Side-chain replacements in a minibinder against a Limimaricola polyketide cyclase

The target is a Limimaricola protein annotated as polyketide cyclase / dehydrase and lipid transport, possibly a single domain of it. Its site is a largely hydrophobic surface of helices and strands, bordered by arginine and lysine side chains.

Target sequence: MELTTRQPVAAPRDFVFAQASDFDAFERLALRRGIAVDTRGAGTARGWGAEVPIMGRTRRIEADLQRYDAPEGYEVLGRVSGVEVLVRVEVSAAAEGAALGLSVRLGAQGMTGKMALQPLALMRGSLESRMAAKLEGYAREIEARWARSRATA

Starting binder: PSLAAQEFAELKEFSAKNGMSAKTFNSISDALEVFGALEEAMDIVFGPGDDGDDFELDEDALAEYLSSFDESTPEGRRDKRLLKEFFESLANR

Predicted structure:
């Protein structure tokens, strides 16, 4: 099962990619929410682990950077309940700036994961709607950052 | 509260009232855990708020999931019926 959403961003491709790949900023945002993130490795061999509250229970989540191709995109692989979650972020050039794409591919390892994918497919629409709404707001935030960075003081 | 947490609470209540099999319960619970993990990740990276709509039922995916039940046994037929009832009730909230 794969879900994809895209947003135009009125900012240069390299600026958009720099915002969308600022992993240190994402780690700080997690900490503000009370989630300490353990970082493993460096550069393009980076991985993360965190204790995350999900459905009233704390769960250990592990994720690893799989591909990092500045300024084009990157991929992160996570695993939850026997389901592999491959997150792909892509930034392409466009006539009015850039396009920011977010893709999530859900795959199974073993029977537990296969069993979870069926009911997860029922939630596809809800997940797609949330992804689209979140990426749209983020795209507008990046545009605002770009505008501020160009203003003369 | 997250959508995953809300749906899990409803799953627990529904299962207690109707006696859903452990296999079916755990499959749905595992799916909600994946959904909840994705919700949290998006809230961290993109910020909280601007949550989507309520639960949106994919009718084609439901038909496919229902086809996976063993209708040759009373337990399979019951699980199929209960699963259908649960997800349709979520969609009508």
């Amino acid at each position: 099962m794969e879900l994809t959403t895209r947003q135009p961003v009125a900012a240069p491709r390299d600026f958009v990619f720099a915002q969308a790949s600022d992993f240190d900023a994402f780690e700080r945002l997690a900490l503000r929410r009370g989630i300490a993130v353990d970082t493993r490795g460096a550069g393009t061999a980076r991985g993360w682990g965190a204790e995350v509250p999900i459905m009233g229970r704390t769960r250990r989540i592990e994720a690893d950077l799989q591909r990092y191709d500045a300024p084009e995109g990157y991929e992160v692989l996570g695993r939850v309940s026997g389901v592999e979650v491959l997150v792909r972020v892509e930034v392409s050039a466009a006539a009015e700036g850039a396009a920011l794409g977010l893709s999530v591919r859900l795959g199974a390892q073993g029977m537990t994961g296969k069993m979870a994918l069926q009911p997860l497919a029922l939630m596809r629409g809800s997940l797609e709607s949330r992804m689209a709404a979140k990426l749209e707001g983020y795209a507008r935030e990046i545009e605002a950052r770009w505008a501020r960075s160009r203003a003369t003081a | 509260p997250s959508l995953a947490a809300q749906e899990f609470a409803e799953l627990k209540e529904f299962s207690a009232k109707n006696g859903m099999s452990a296999k079916t319960f755990n499959s749905i619970s595992d799916a909600l855990e994946v959904f909840g993990a994705l919700e949290e990740a998006m809230d961290i990276v993109f910020g909280p708020g601007d949550d989507g709509d309520d639960f949106e039922l994919d009718e084609d995916a439901l038909a496919e999931y229902l086809s996976s039940f063993d209708e040759s046994t009373p337990e399979g037929r019951r699980d199929k019926r209960l699963l259908k009832e649960f997800f349709e009730s979520l969609a009508n909230r």

All structures and binding effects described here are computational estimates that only experiments could confirm. The binder lays its second helix across the site, while the following loop and third helix meet the target around Leu122 to Lys134. Every replacement is in the binder, and each design is made from and compared with the working design, the best so far.

With tryptophan in place of Glu40 and leucine in place of Glu56, the first design ranks about level with the start. In the second helix, Trp40 adds packing on target Ile61 but gives up the salt bridge to target Arg33. In the loop, Leu56 trades a hydrogen bond to target Ser129 for packing on Ser126. Gains and losses may cancel.

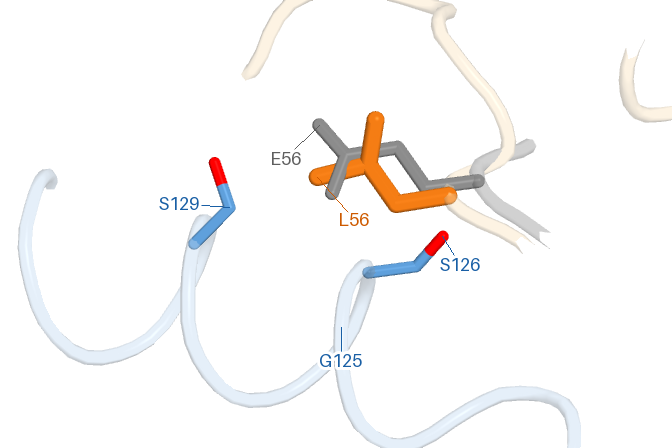
Leucine in place of Glu56 near target Gly125, Ser126 and Ser129, with the old side chain gray, the new one orange and target residues blue. These views use one predicted model apiece and draw its polar contacts as dashes; the text goes by what most predictions agree on, which may be fewer bonds.

Threonine in place of Pro48 and asparagine in place of Asp58 are together expected to reduce affinity. Loop position 48 only grazes the target in either form, and Asn58 keeps the backbone hydrogen bond and packing with target Leu122. The contacts do not explain the decline.

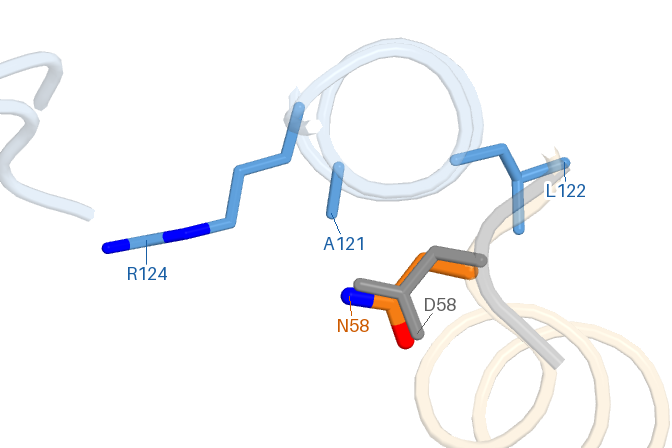
Asparagine in place of Asp58, beside target Ala121, Leu122 and Arg124.

A design with tryptophan in place of Ser27 and valine in place of Phe87 ranks worse. Trp27, in the second helix, gains packing on target Pro119 and a hydrogen bond to the Met115 backbone. However, the smaller Val87 in the fourth helix scarcely reaches target Leu122 and leaves Met123, and binder Asp58 loses its backbone hydrogen bond. Weaker packing around Leu122 may outweigh the gains.

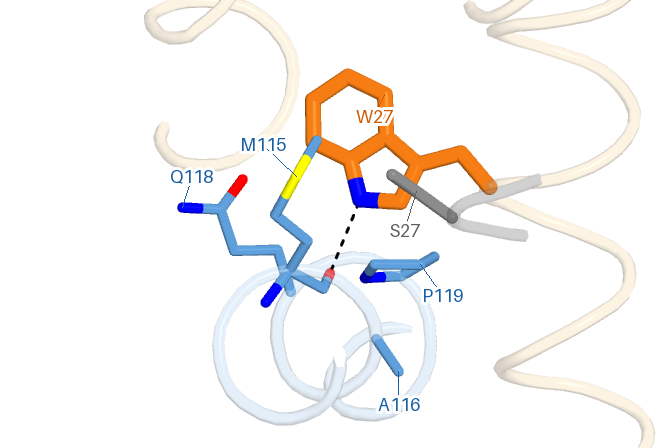
Tryptophan in place of Ser27, with target Met115, Ala116, Gln118 and Pro119.

For valine in place of Phe35 with tryptophan in place of Ala61, the predicted effect is negative. The Phe35 ring rests on target Met123, Ser126, Leu127 and Arg130, whereas valine makes only glancing contact. Trp61, in the third helix, finds no new partners beyond target Ala121 and Leu122. Either lost packing or added bulk could be responsible.

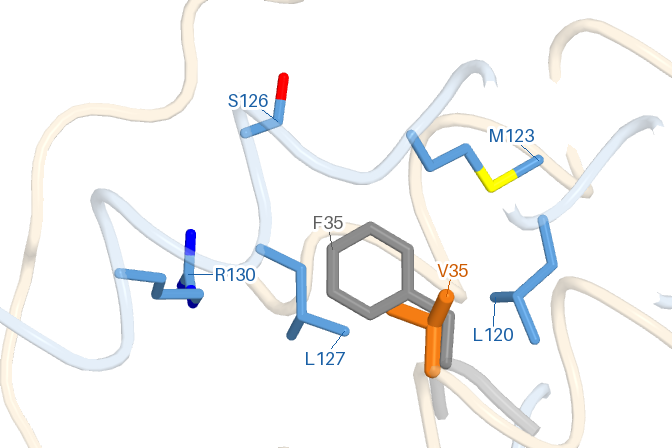
Valine in place of Phe35, facing target Leu120, Met123, Ser126, Leu127 and Arg130.

Tryptophan in place of Asp43, combined with leucine in place of Phe87, is expected to reduce affinity. Trp43 lies against target Arg33 but cannot form aspartate's salt bridges to Arg33 and Lys134. Leu87 holds target Leu122 and loses Met123. Both losses are plausible causes.

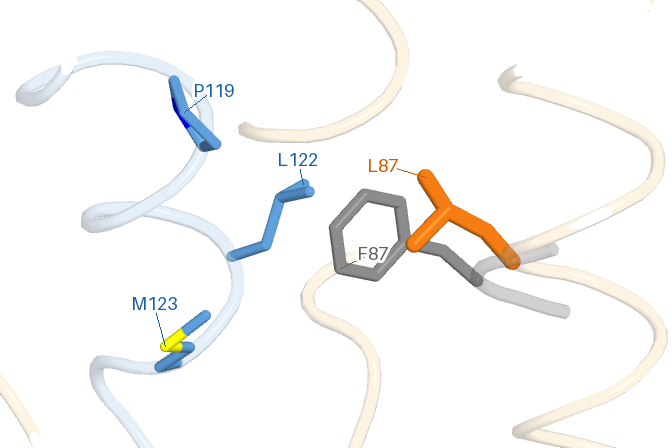
Leucine in place of Phe87, near target Pro119, Leu122 and Met123.

Methionine in place of Ser29 and leucine in place of Glu56 leave the ranking essentially unchanged. Position 29 stays at the fringe, and Leu56 keeps the backbone hydrogen bond to target Ser126 while losing the bond to Ser129. The binder's first helix also loses contact with target Met55 and Arg130, as Phe8 moves onto Met123.

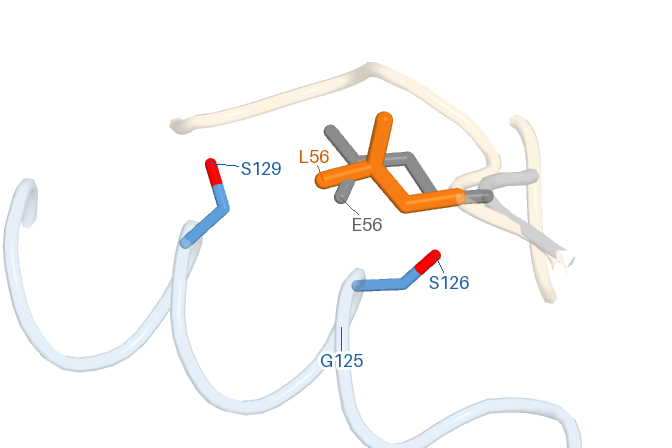
Leucine in place of Glu56, alongside target Gly125, Ser126 and Ser129.

The predicted effect of leucine in place of Phe46 and aspartate in place of Glu56 is neutral. At the end of the second helix, Leu46 retains target Lys134 and Tyr138 but no longer reaches Leu102 or Leu135. The shorter Asp56 keeps only the backbone bond to target Ser126. The lost contacts seem dispensable.

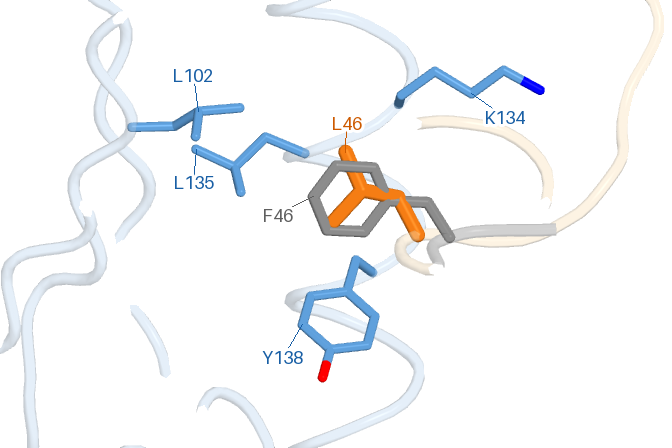
Leucine in place of Phe46, among target Leu102, Lys134, Leu135 and Tyr138.

With aspartate in place of both Ala5 and Glu56, little change in affinity is expected. Asp5, in the first helix, gains a hydrogen bond to the backbone of target Met55, while Asp56 lacks the one to target Ser129. Such peripheral bonds may be worth little because water competes for them.

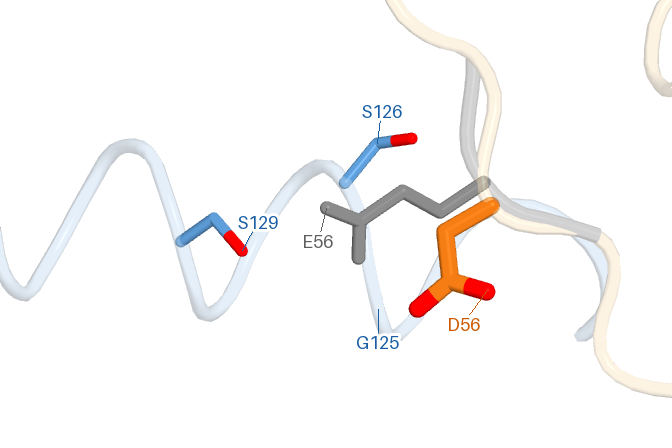
Aspartate in place of Glu56, next to target Gly125, Ser126 and Ser129.

Serine in place of Pro1 with isoleucine in place of Glu56 ranks better. Neither residue at position 1 makes lasting target contact. Ile56 packs on target Gly125 and Ser126 and keeps the backbone hydrogen bond, without the bond to Ser129. Leucine made the same contacts in the first design with no net gain, so packing alone is an incomplete explanation. Both replacements enter the working design.

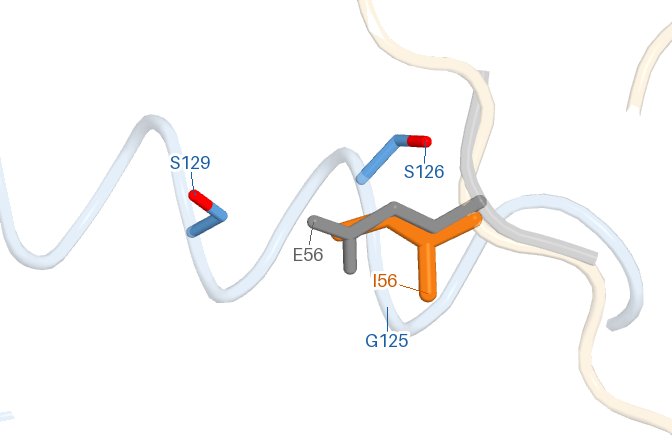
Isoleucine in place of Glu56, with target Gly125, Ser126 and Ser129.

Isoleucine in place of Leu3 and tryptophan in place of Leu38 have a negative predicted effect. Ile3 still touches target Arg130. Trp38, midway along the second helix, keeps target Leu127 and adds Arg130 and Met131. The large ring may crowd the site, although the contacts themselves show no penalty.

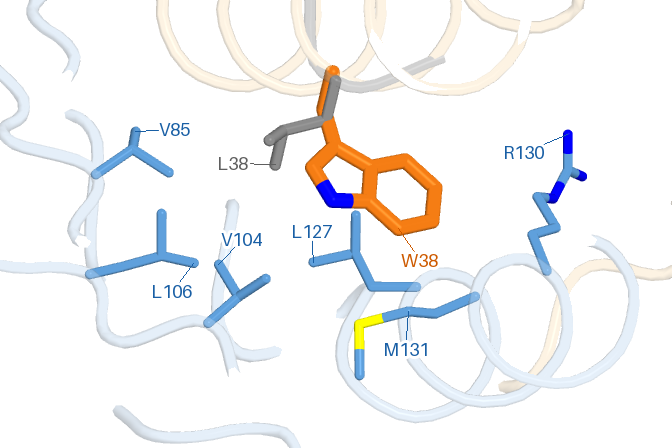
Tryptophan in place of Leu38, amid target Val85, Val104, Leu106, Leu127, Arg130 and Met131.

A design with glycine in place of both Phe35 and Ala37 ranks about the same as the working design. The broad packing of Phe35 disappears, as does that of Ala37 on target Val80, while binder Glu39 gains a salt bridge to target Lys134. That bridge may compensate, but the result cautions against blaming the earlier Val35 design's decline on the missing ring alone.

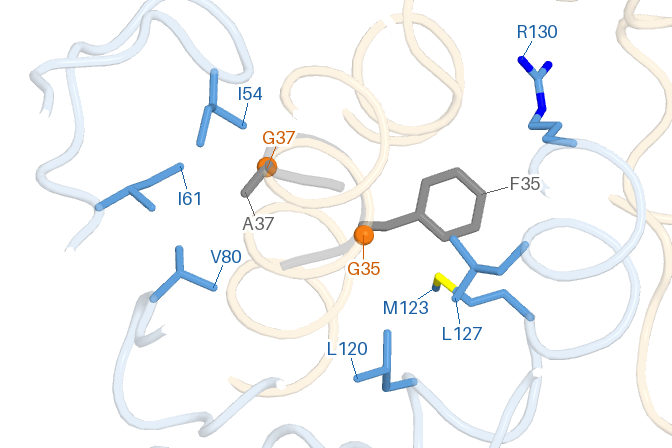
Glycine in place of Phe35 and Ala37, opposite target Ile54, Ile61, Val80, Leu120, Met123, Leu127 and Arg130.

Phenylalanine in place of Asp30 and leucine in place of Phe46 are expected to leave affinity much as it is. Phe30 packs on target Thr112 and Ala116, which aspartate only brushes. Leu46 loses target Leu102, and neighboring Gly47 loses its backbone hydrogen bond to target Lys134, perhaps offsetting the gain.

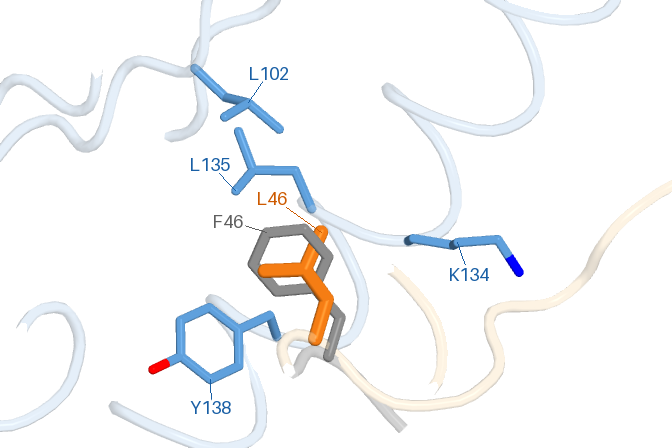
Leucine in place of Phe46, beside target Leu102, Lys134, Leu135 and Tyr138.

For leucine in place of Phe46 with isoleucine in place of Leu62, the predicted effect is negligible. Leu46 again loses target Leu102, and the similarly hydrophobic Ile62 preserves the third helix's contact with target Leu122. The first helix again shifts from target Met55 toward Met123 without evident cost.

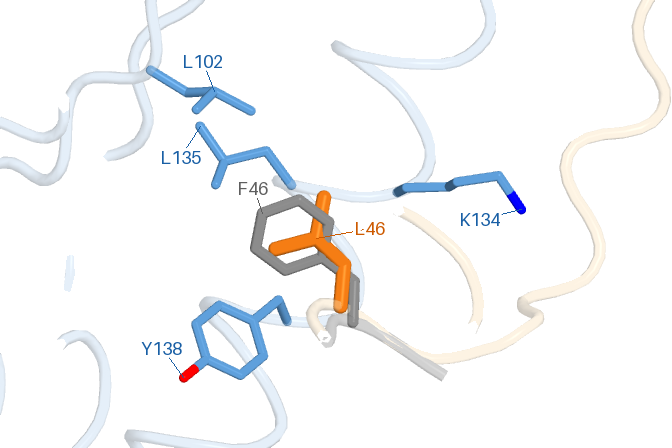
Leucine in place of Phe46, facing target Leu102, Lys134, Leu135 and Tyr138.

Proline in place of Ser1, together with tyrosine in place of Phe8, ranks roughly level. Position 1 still has no stable contact, and Tyr8 rests on target Met55 as phenylalanine does. Since restoring proline has no apparent cost, Ile56 is the likelier source of the earlier gain, though the accompanying tyrosine leaves some doubt.

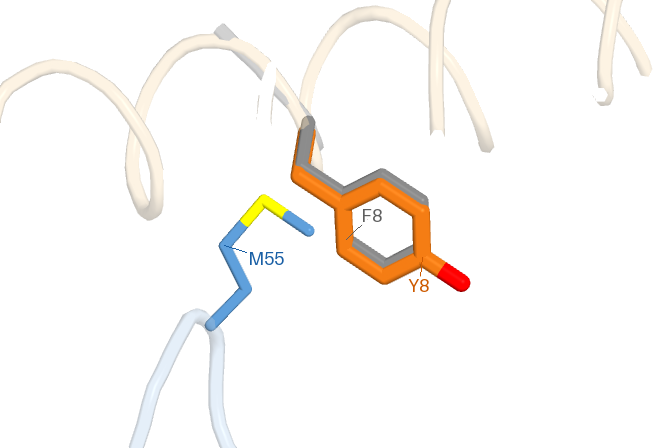
Tyrosine in place of Phe8, against target Met55.

Proline in place of Ser27 and leucine in place of Asp51 are expected to enhance affinity. Pro27 keeps target Met115 and adds Pro119, and nearby binder Ala31 gains target Met123. In the loop, Leu51 exchanges salt bridges with target Arg130 and Lys134 for packing on both, presumably along their aliphatic stems. Added nonpolar contact may explain the gain, but neither replacement can be credited alone. Both are carried into the working design.

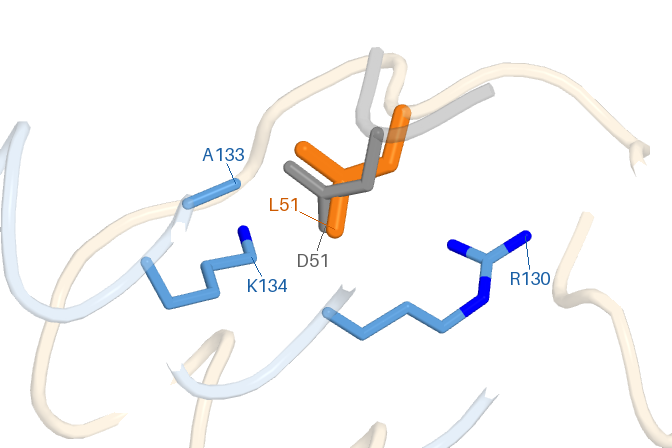
Leucine in place of Asp51, near target Arg130, Ala133 and Lys134.

With phenylalanine in place of Val45 and leucine in place of Phe46, the ranking hardly moves. Phe45 contacts target Phe26 just as valine does, and Leu46 gives up target Leu102 and Leu135. This end of the helix appears tolerant of different hydrophobic side chains.

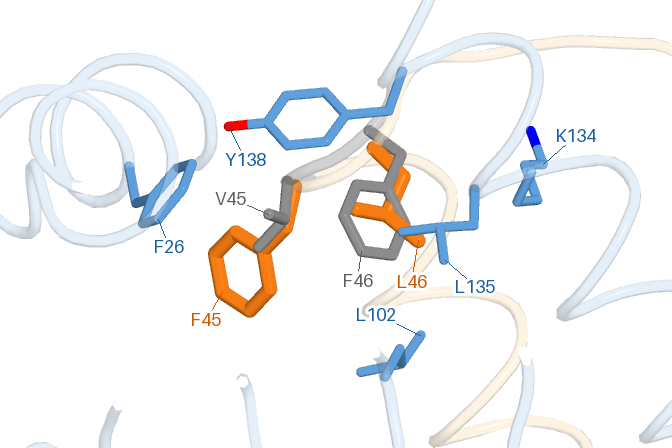
Phenylalanine in place of Val45 and leucine in place of Phe46, with target Phe26, Leu102, Lys134, Leu135 and Tyr138.

The best design overall carries Ser1, Pro27, Leu51 and Ile56. It ranks better than the start, and its interface is predicted with confidence.

Final binder: SSLAAQEFAELKEFSAKNGMSAKTFNPISDALEVFGALEEAMDIVFGPGDLGDDFILDEDALAEYLSSFDESTPEGRRDKRLLKEFFESLANR

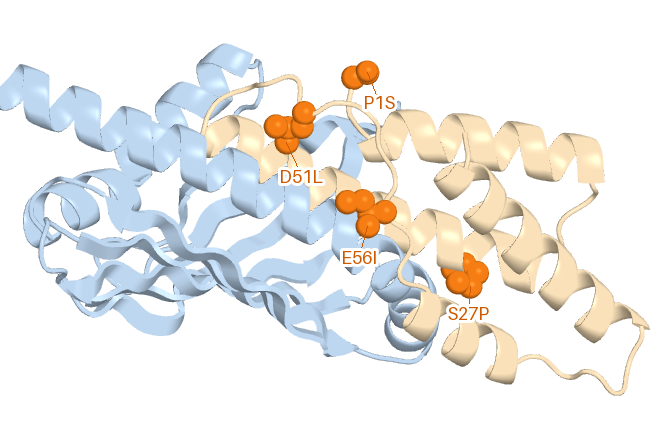
The final complex, with the target pale blue, the binder pale orange and side chains that differ from the start as orange spheres.

For this target, the predictions favor a hydrophobic face on the binder's second helix, formed by Ala31, Leu32, Val34, Phe35, Leu38, Met42 and Ile44 to Phe46. Acidic binder residues flank it, with Glu33, Glu39, Glu40 and Asp43 pairing with target Arg59, Arg130, Arg33 and Lys134. Binder Ala61, Leu62, Tyr65 and Phe87 cover target Leu122. Several of these positions were never varied, so their roles rest on modelled contacts alone.

At the edges, the predictions favor compact nonpolar side chains: isoleucine at binder position 56, and proline at 27 together with leucine at 51. Position 46 accepts leucine or phenylalanine, and the first helix appears forgiving. The changes to avoid are smaller residues at 87, tryptophan at 27, 38, 43 or 61, valine at 35, and threonine at 48 with asparagine at 58, bearing in mind that each ranked worse only as part of a pair.